User: The target is an HPr family phosphocarrier protein from Blautia.
Target sequence: DRATRGIGNPTKFVIEPNIIVYTEKRGEKTMTVRKVQFESMDEVNRFLDVTEHFPFAVDLKRGSRTVNGKSILGVVSIGLGREMDFCAHVPELAPEITSSLGFCMR
The starting binder is a nanobody.
Starting sequence: QVQLVESGGGLVQAGGSLRLSCAASGSVLSLNIVGWYRQAPGKQRELVAAIRRSGTTDYADSVKGRFTLSRDNAKNTVYLQMNSLKPEDTAVYYCNVIGLDYYWGQGTQVTVSS

This is the structural model for those sequences.
């Protein structure tokens, strides 16, 4: 574990251009961040179809705005056509989840 | 062309209830997310409740626990049950497909007297 154990705050690593991982104080990864973008309301609806069944928390972040990624009003309010952070509160996304969200991953 | 028509508004005392209806015409299959909005005099239109085709609902904090959305697919209609109404709920209520900003019906007036 080369993560910086004992630092006290989550450490941000950039593994790929659109993949950011966070670790906790002892180098344990606590969330996965991906870039997503919606081009239509159909994509918003598909996103919600997938996320509403997740057993873990999901946020969408754009600038200072954070919304619950399982919330209809939240996801609709953040809008179309702009890239944002999809923040899943798990150390990694199962391949099935990544595949199911491929239409909006950037 | 999609047309959504609101009805069920009226004058009611504080603490009362009203049930709004949103009837669809045209192609129902194009309805993905239907929202109820309201606009009080001098204020911006705000989204207060939304329902997906699946039946999953979400609400603004100001109405959570008092308003309930439901859908009757056989009648191509969405209902907004409004309970424990307050004077601040007074507004014209509109339904629309979320994201369809260029079309708005006449709405239905809800007036809550104290």
């Amino acid at each position: 574990d080369r993560a910086t154990r004992g630092i006290g705050n989550p450490t941000k690593f950039v593994i790929e251009p659109n993949i950011i991982v966070y670790t906790e104080k002892r180098g344990e990864k606590t969330m996965t961040v991906r870039k997503v973008q919606f081009e239509s309301m159909d994509e918003v609806n598909r996103f919600l179809d997938v996320t509403e069944h997740f057993p873990f928390a999901v946020d969408l972040k754009r600038g200072s705005r954070t919304v619950n990624g399982k919330s209809i009003l939240g996801v609709v309010s953040i809008g179309l056509g702009r890239e944002m952070d999809f923040c899943a509160h798990v150390p990694e996304l199962a391949p099935e989840i990544t595949s199911s969200l491929g239409f909006c991953m950037r | 062309q999609v047309q959504l028509v609101e009805s069920g508004g009226g004058l009611v005392q504080a603490g009362g209830s009203l049930r709004l209806s949103c009837a669809a015409s045209g192609s129902v299959l194009s309805l993905n997310i239907v929202g109820w909005y309201r606009q009080a005099p001098g204020k911006q239109r705000e989204l207060v409740a939304a329902i997906r085709r699946s039946g999953t609902t979400d609400y603004a904090d100001s109405v959570k626990g008092r308003f309930t959305l439901s859908r009757d697919n056989a009648k191509n209609t969405v209902y907004l049950q409004m309970n424990s109404l307050k004077p601040e709920d007074t507004a014209v209520y509109y339904c629309n497909v979320i994201g369809l900003d260029y079309y708005w019906g006449q709405g239905t007036q809800v007036t809550v007297s104290s």
The structures and the effects discussed here alike come from a model's prediction of the interface, and no experiment has confirmed any of them.

User: The first trial makes one replacement in the binder's CDR2, Asp58Trp, counting residues sequentially along the chain. Is predicted binding gained or reduced?

Reply: Reduced, and by a large margin in the prediction, so the starting design stays the baseline. Asp58 hydrogen-bonds to the target's Ser71 and to the backbone of the target's Ile72 and Leu73, and it also lies against those last two residues. With Trp58 the model no longer settles on a confident placement. A likely reason is that Trp, large and uncharged, cannot stand in for a small acidic side chain that makes several polar contacts.

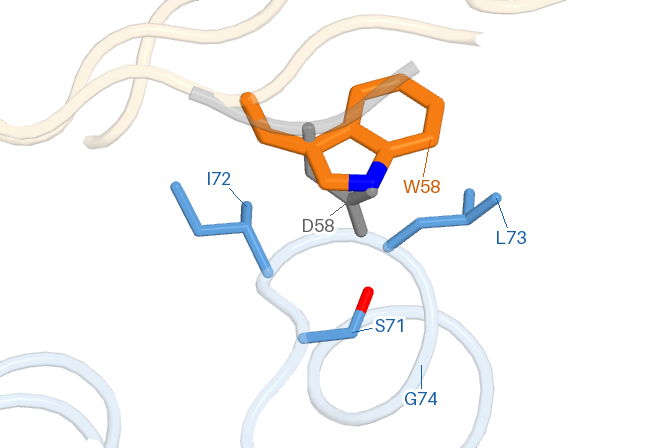
Close-up of Asp58Trp near the target's Ser71, Ile72 and Leu73, with the old side chain gray, the new one orange and the target's residues blue. In every panel, a dashed line is a polar contact in that particular model; the text follows the consensus of the predictions, so the two can differ.

User: The next trial is Arg52Asn, also in CDR2. What's the predicted binding outcome?

Reply: An improvement, a plain one, and Asn52 joins the baseline. On paper Arg52 looks busy: it pairs with the target's acidic Asp49 and Glu52, hydrogen-bonds to the target's Asn45, both side chain and backbone, and rests on Leu48, Asp49 and Ile72. Asn52 keeps only the contact with Ile72, while the binder's Ser54 gains a hydrogen bond to the target's Glu52. That one gain hardly accounts for the result, so the contacts leave the improvement unexplained.

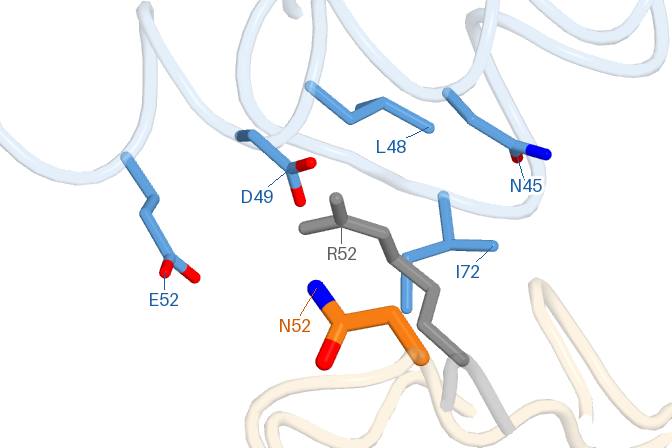
Close-up of Arg52Asn near the target's Asn45, Leu48, Asp49, Glu52 and Ile72.

User: Now two CDR2 replacements together, Arg53Glu and Asp58Asn. Report the expected binding outcome relative to the baseline.

Reply: Likely impaired, and heavily; the baseline is unchanged. Before the change, Arg53 forms a salt bridge with the target's Asp49, and Asp58 holds its hydrogen bonds to Ser71, Ile72 and Leu73. Afterwards neither new residue has a reliably modelled position. Glu53 would put a negative charge where a positive one had faced an acid, which probably repels, but the trial cannot say how much of the loss belongs to Asn58.

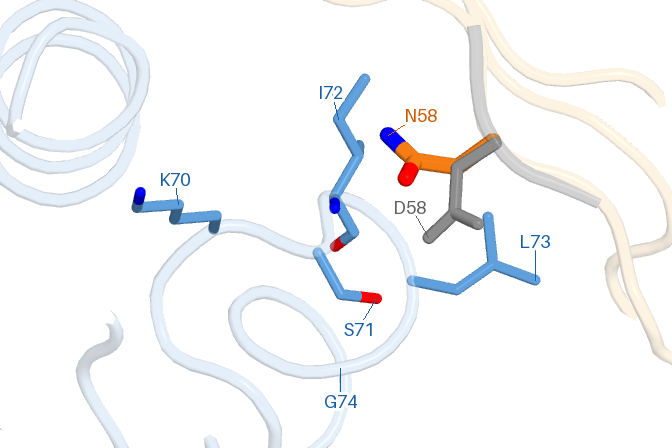
Close-up of Asp58Asn, laid onto the earlier design's pose, near the target's Lys70, Ser71, Ile72 and Leu73.

User: Another CDR2 pair: Asp58Met and Tyr59Phe. How does it change affinity for the target?

Reply: It probably lowers it a great deal, and the baseline stands. Asp58 is the well-connected member of the pair, whereas Tyr59 only grazes the target's Leu73. With both replaced, the model cannot place the interface with confidence. Met is nonpolar and can't replace the hydrogen bonds of Asp58, a plausible cause, though the two changes are not separated here.

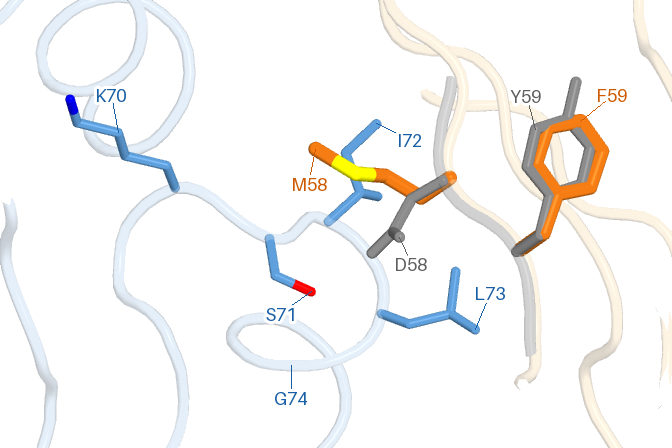
Close-up of Asp58Met and Tyr59Phe, laid onto the earlier design's pose, near the target's Ser71, Ile72 and Leu73.

User: This trial has three replacements: Ser54His and Tyr59Arg in CDR2, and Gly99Leu in CDR3. Would they hurt how this binder sticks to the target?

Reply: Yes, they're predicted to hurt, plainly though not drastically, and none is kept. Ser54 gives up its hydrogen bond to the target's Glu52, and His54 merely rests against that residue. Arg59 touches Leu73 as lightly as Tyr59 did. Leu99 does better than Gly99 on contacts, turning a faint touch on the target's Met41 into real packing. That gain evidently doesn't rescue the set, and the contacts don't show which replacement costs most.

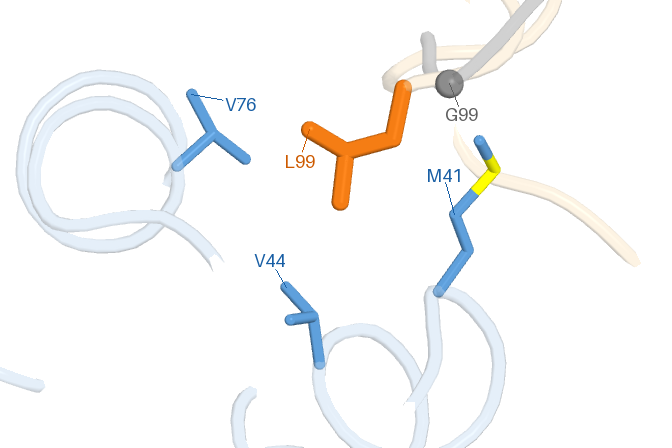
Close-up of Gly99Leu near the target's Met41, Val44 and Val76.

User: Next come Ala50Phe and Ile51Leu, neighbors in CDR2. Is predicted binding gained or reduced?

Reply: Reduced, severely, so Ala50 and Ile51 remain. Ala50 sits snugly on the target's Ile72, and Ile51 makes only slight contact with the same residue. The replacements leave no dependable modelled interface. Phe is far bulkier than Ala, so crowding at position 50 is a reasonable inference, although Leu51 changed too.

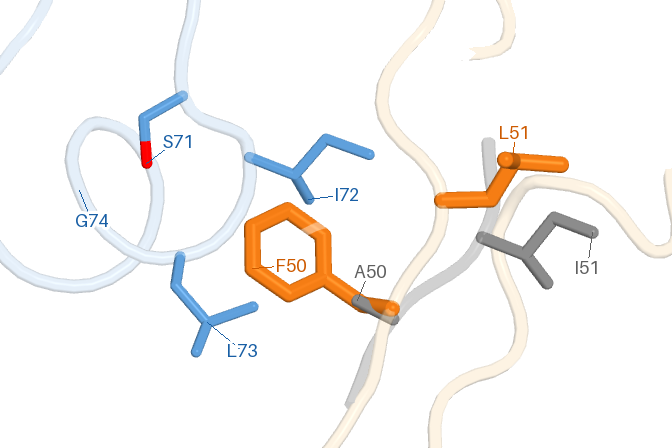
Close-up of Ala50Phe and Ile51Leu, laid onto the earlier design's pose, near the target's Ser71, Ile72 and Leu73.

User: The same two positions again, now as Ala50Glu and Ile51Leu. What's the predicted binding outcome?

Reply: A reduction, again a large one, and the baseline doesn't move. Ala50's contact with the target's Ile72 is between two nonpolar side chains. Glu50 is both larger and charged, a poor match for Ile72, and the model gives no trustworthy position for it. Leu51 came along here as well, so the blame can't be assigned to Glu50 alone.

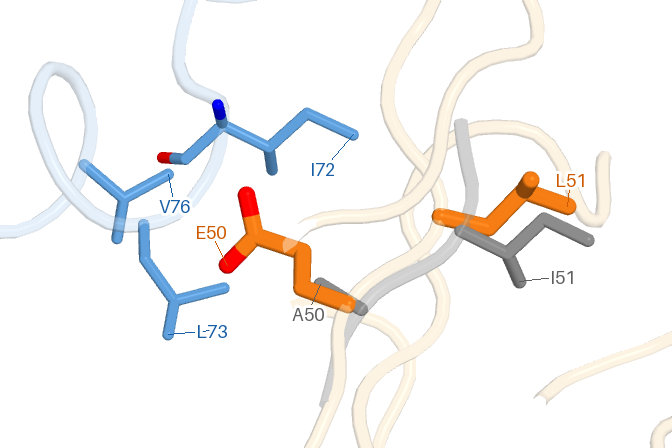
Close-up of Ala50Glu and Ile51Leu, laid onto the earlier design's pose, near the target's Ile72, Leu73 and Val76.

User: Take Ala50Val by itself, then. Report the expected binding outcome relative to the baseline.

Reply: Likely impaired, by a wide margin, and Ala50 stays. This trial isolates position 50. Val is nonpolar like Ala and only modestly larger, yet the confident contact with the target's Ile72 is gone. Since Val, Phe and Glu are all bigger than Ala, limited room is the simplest inference.

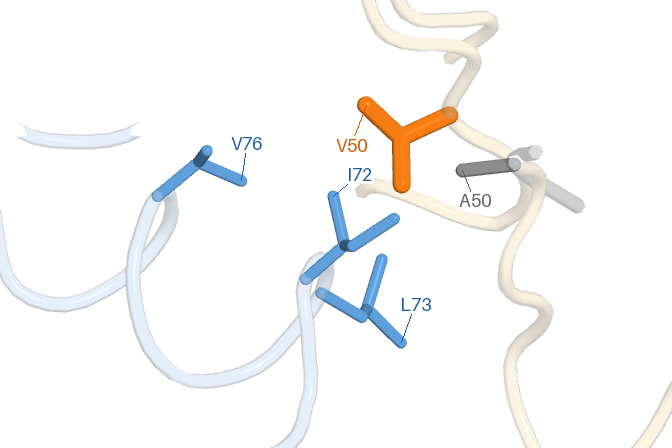
Close-up of Ala50Val near the target's Ile72, Leu73 and Val76.

User: Three replacements now: Ile33Leu in CDR1, with Thr56Ile and Asp58Leu in CDR2. How do they change affinity for the target?

Reply: They probably lower it sharply, and all three are dropped. In the baseline, Ile33 packs against the target's Asn45 and Ile72, Thr56 hydrogen-bonds to the target's Glu52, and Asp58 makes its usual polar contacts. None of the new side chains gets a confident placement. Ile56 and Leu58 are nonpolar and cannot make the hydrogen bonds they replace, which may matter, but the trial doesn't divide the loss among the three.

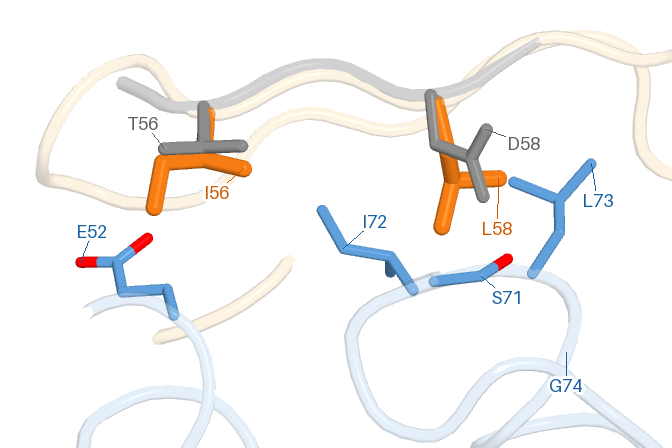
Close-up of Asp58Leu and Thr56Ile, laid onto the earlier design's pose, near the target's Glu52, Ser71, Ile72 and Leu73.

User: Another set of three: Val28Ile and Ile33Met in CDR1, and Thr56Arg in CDR2. Would it hurt how this binder sticks to the target?

Reply: No, it should help, by a plain margin in the prediction, and all three enter the baseline. Position 28 has no steady target contact before or after. Met33 keeps the contact with the target's Asn45 but loses the one with Ile72. Arg56 trades Thr56's hydrogen bond for packing on the target's Glu52 and a hydrogen bond to the backbone of Lys70. There are losses too: Arg53's salt bridge with Asp49 and Ser54's hydrogen bond to Glu52. Arg56's positive charge beside an acidic residue is a plausible benefit, but the credit is shared.

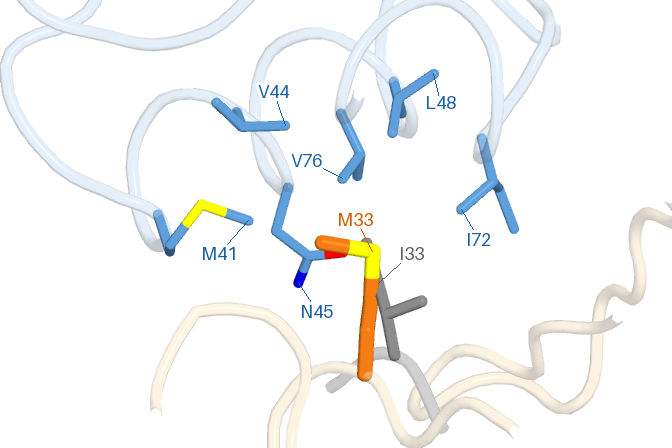
Close-up of Ile33Met near the target's Met41, Val44, Asn45, Leu48, Ile72 and Val76.

User: Next, a single CDR3 replacement, Asp101Pro. Is predicted binding gained or reduced?

Reply: Reduced, plainly, so Asp101 remains. Neither Asp101 nor Pro101 has a steady contact with the target, so the contacts don't explain the drop. Proline's stiffness may alter the loop, but that is only an inference.

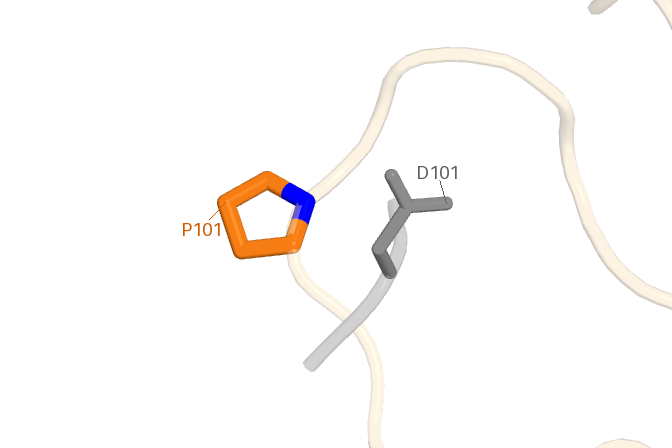
Close-up of Asp101Pro, with the old binder laid onto the new pose and no target residue near enough to be drawn.

User: Now Asn52Leu in CDR2 together with Tyr102Glu in CDR3. What's the predicted binding outcome?

Reply: An improvement, a plain one, and both replacements are carried forward. Asn52 touched only the target's Ile72; Leu52 packs on Asn45, Leu48 and Ile72. Around it, Met33 gains contacts with the target's Met41 and Val44, and Arg56 gains a hydrogen bond to the backbone of Leu48. Leu52's nonpolar side chain suits Leu48 and Ile72, a likely contribution. Position 102 has no steady target contact either way, and this trial doesn't isolate its effect.

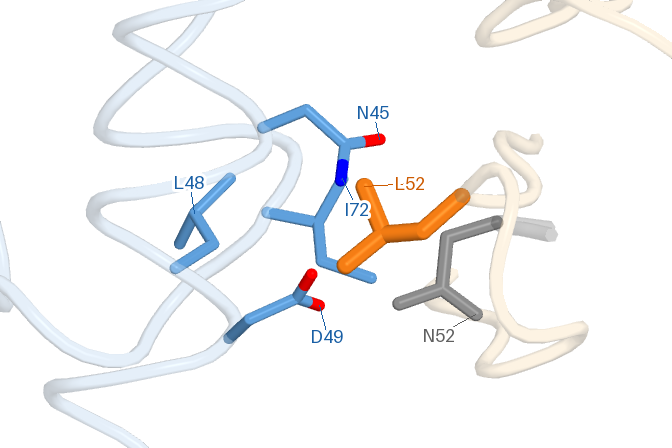
Close-up of Asn52Leu near the target's Asn45, Leu48, Asp49 and Ile72.

User: The following trial is Thr57Tyr, in CDR2. Report the expected binding outcome relative to the baseline.

Reply: Likely impaired, and badly; Thr57 stays. Thr57 only brushes the target's Ile72, and Tyr57 does no more. What changes is next door, where Arg56 loses its packing on Ile72. Tyr is much larger than Thr and may disturb its neighbor, though one lost contact seems small beside so large a predicted drop.

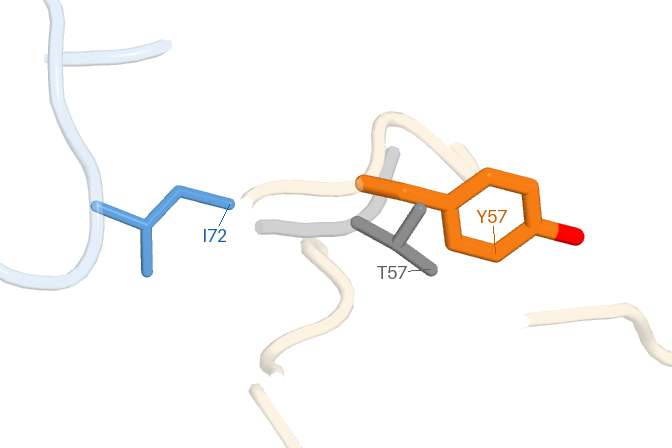
Close-up of Thr57Tyr near the target's Ile72.

User: Then Met33Leu in CDR1, with Asp58Tyr and Tyr59Trp in CDR2. How do these change affinity for the target?

Reply: They probably lower it greatly, and the baseline holds. Met33 now packs on four target residues, Met41, Val44, Asn45 and Val76, and Asp58 still has its hydrogen bonds to Ser71, Ile72 and Leu73. After the replacements, no reliable interface is modelled. Losing Asp58's negative charge is a likely factor, but Leu33 and Trp59 can't be cleared or blamed.

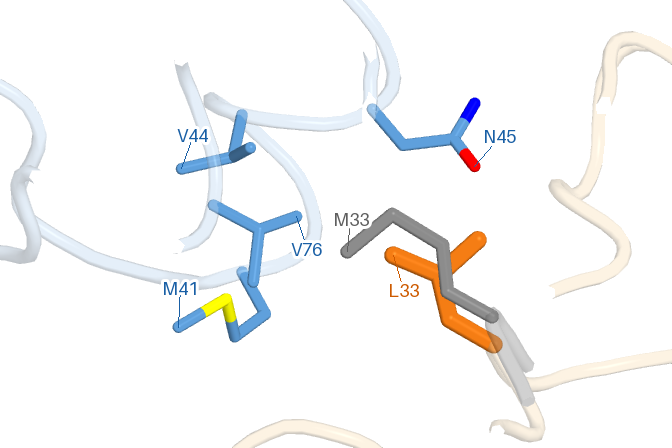
Close-up of Met33Leu, laid onto the earlier design's pose, near the target's Met41, Val44, Asn45 and Val76.

User: Back to one position: Leu52Asn. Would it hurt how this binder sticks to the target?

Reply: Yes, it's predicted to hurt, by a plain margin, and Leu52 is retained. Asn52 gains a hydrogen bond to the target's Glu52 and still touches Ile72, but it gives up Asn45 and Leu48. Met33 also loses Met41 and Val44, and Arg53 loses the hydrogen bond its backbone made to Asn45. With only this residue changed, the trial supports Leu52 itself: nonpolar contact here appears worth more than the added polar one.

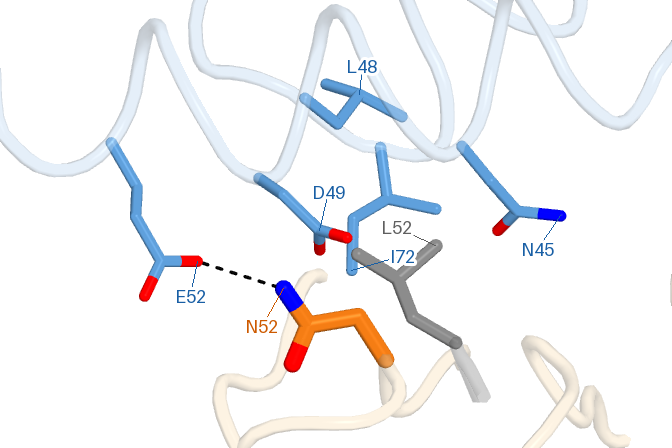
Close-up of Leu52Asn near the target's Asn45, Leu48, Asp49, Glu52 and Ile72.

User: And Met33Ser in CDR1 with Leu52Asp and Asp58Phe in CDR2: is predicted binding gained or reduced?

Reply: Reduced, very strongly, and the baseline is kept. The three replaced residues supply the packing of Met33 and Leu52 and the hydrogen bonds of Asp58. The new trio yields no confident interface. Polar Ser33 and charged Asp52 suit the nonpolar surroundings poorly, and Phe58 lacks the acid group, so each may contribute, in proportions the trial can't reveal.

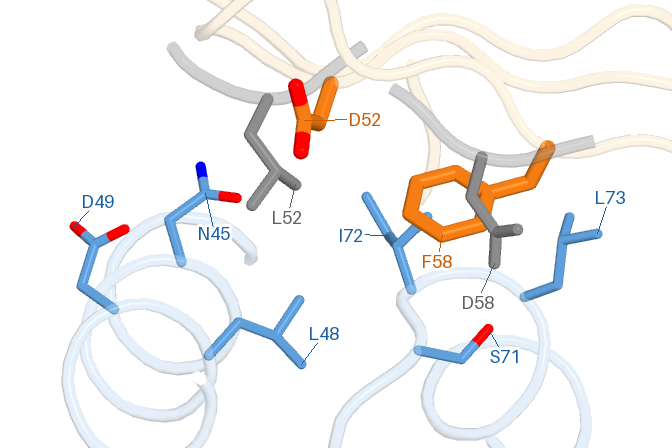
Close-up of Asp58Phe and Leu52Asp near the target's Asn45, Leu48, Asp49, Ser71, Ile72 and Leu73.

User: Which design is the overall best, and how does it differ from the start?

Reply: It is the baseline carrying Val28Ile, Ile33Met, Arg52Leu (reached by way of Asn52), Thr56Arg and Tyr102Glu. Its predicted binding is far better than the starting design's, and its modelled interface is confident.
Final sequence: QVQLVESGGGLVQAGGSLRLSCAASGSILSLNMVGWYRQAPGKQRELVAAILRSGRTDYADSVKGRFTLSRDNAKNTVYLQMNSLKPEDTAVYYCNVIGLDEYWGQGTQVTVSS

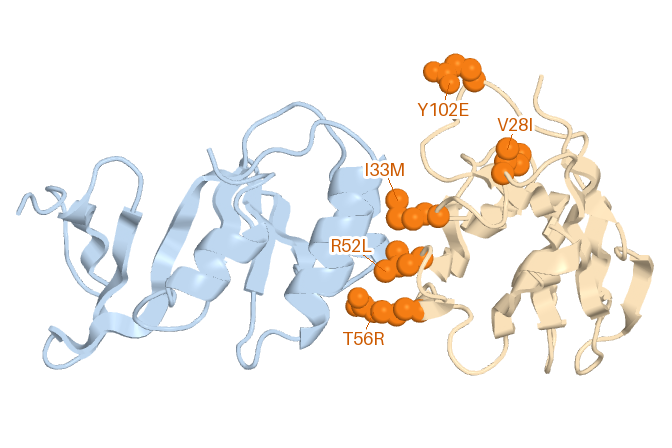
The whole final complex, with the target pale blue, the binder pale orange and the side chains that differ from the start shown as orange spheres.

User: So what does this target want from a binder?

Reply: The predictions favor a nonpolar patch bordered by well-placed charges. At the patch, Leu52 covers the target's Asn45, Leu48 and Ile72, and it beats Asn52 in a direct comparison. Met33 reaches Met41, Val44, Asn45 and Val76; it arrived with other replacements, so its own share is uncertain, as is that of Leu33 or Ser33 in the sets that failed. Leu47 on Leu73 and Ile98 on Val76 complete the patch, though neither was varied.

Position 58 calls for Asp, which hydrogen-bonds to Ser71 and to the backbone of Ile72 and Leu73. Every replacement there coincides with a large predicted loss, but only Trp was tried alone. Position 50 calls for something as small as Ala: Val alone is enough to undo the prediction, and Phe and Glu fare no better in company.

Near the target's acids, positive charge looks useful. In the final model Arg56 pairs with Glu52 and Arg53 with Asp42. Yet Arg56 was never tested alone, and replacing Arg52 helped, so adding positive charge is not a rule for every position.

The predictions advise against bulk at positions 50 and 57, loss of the acid at 58, and proline at 101. They also caution against judging by contacts alone, since some plain shifts came with no contact that explains them.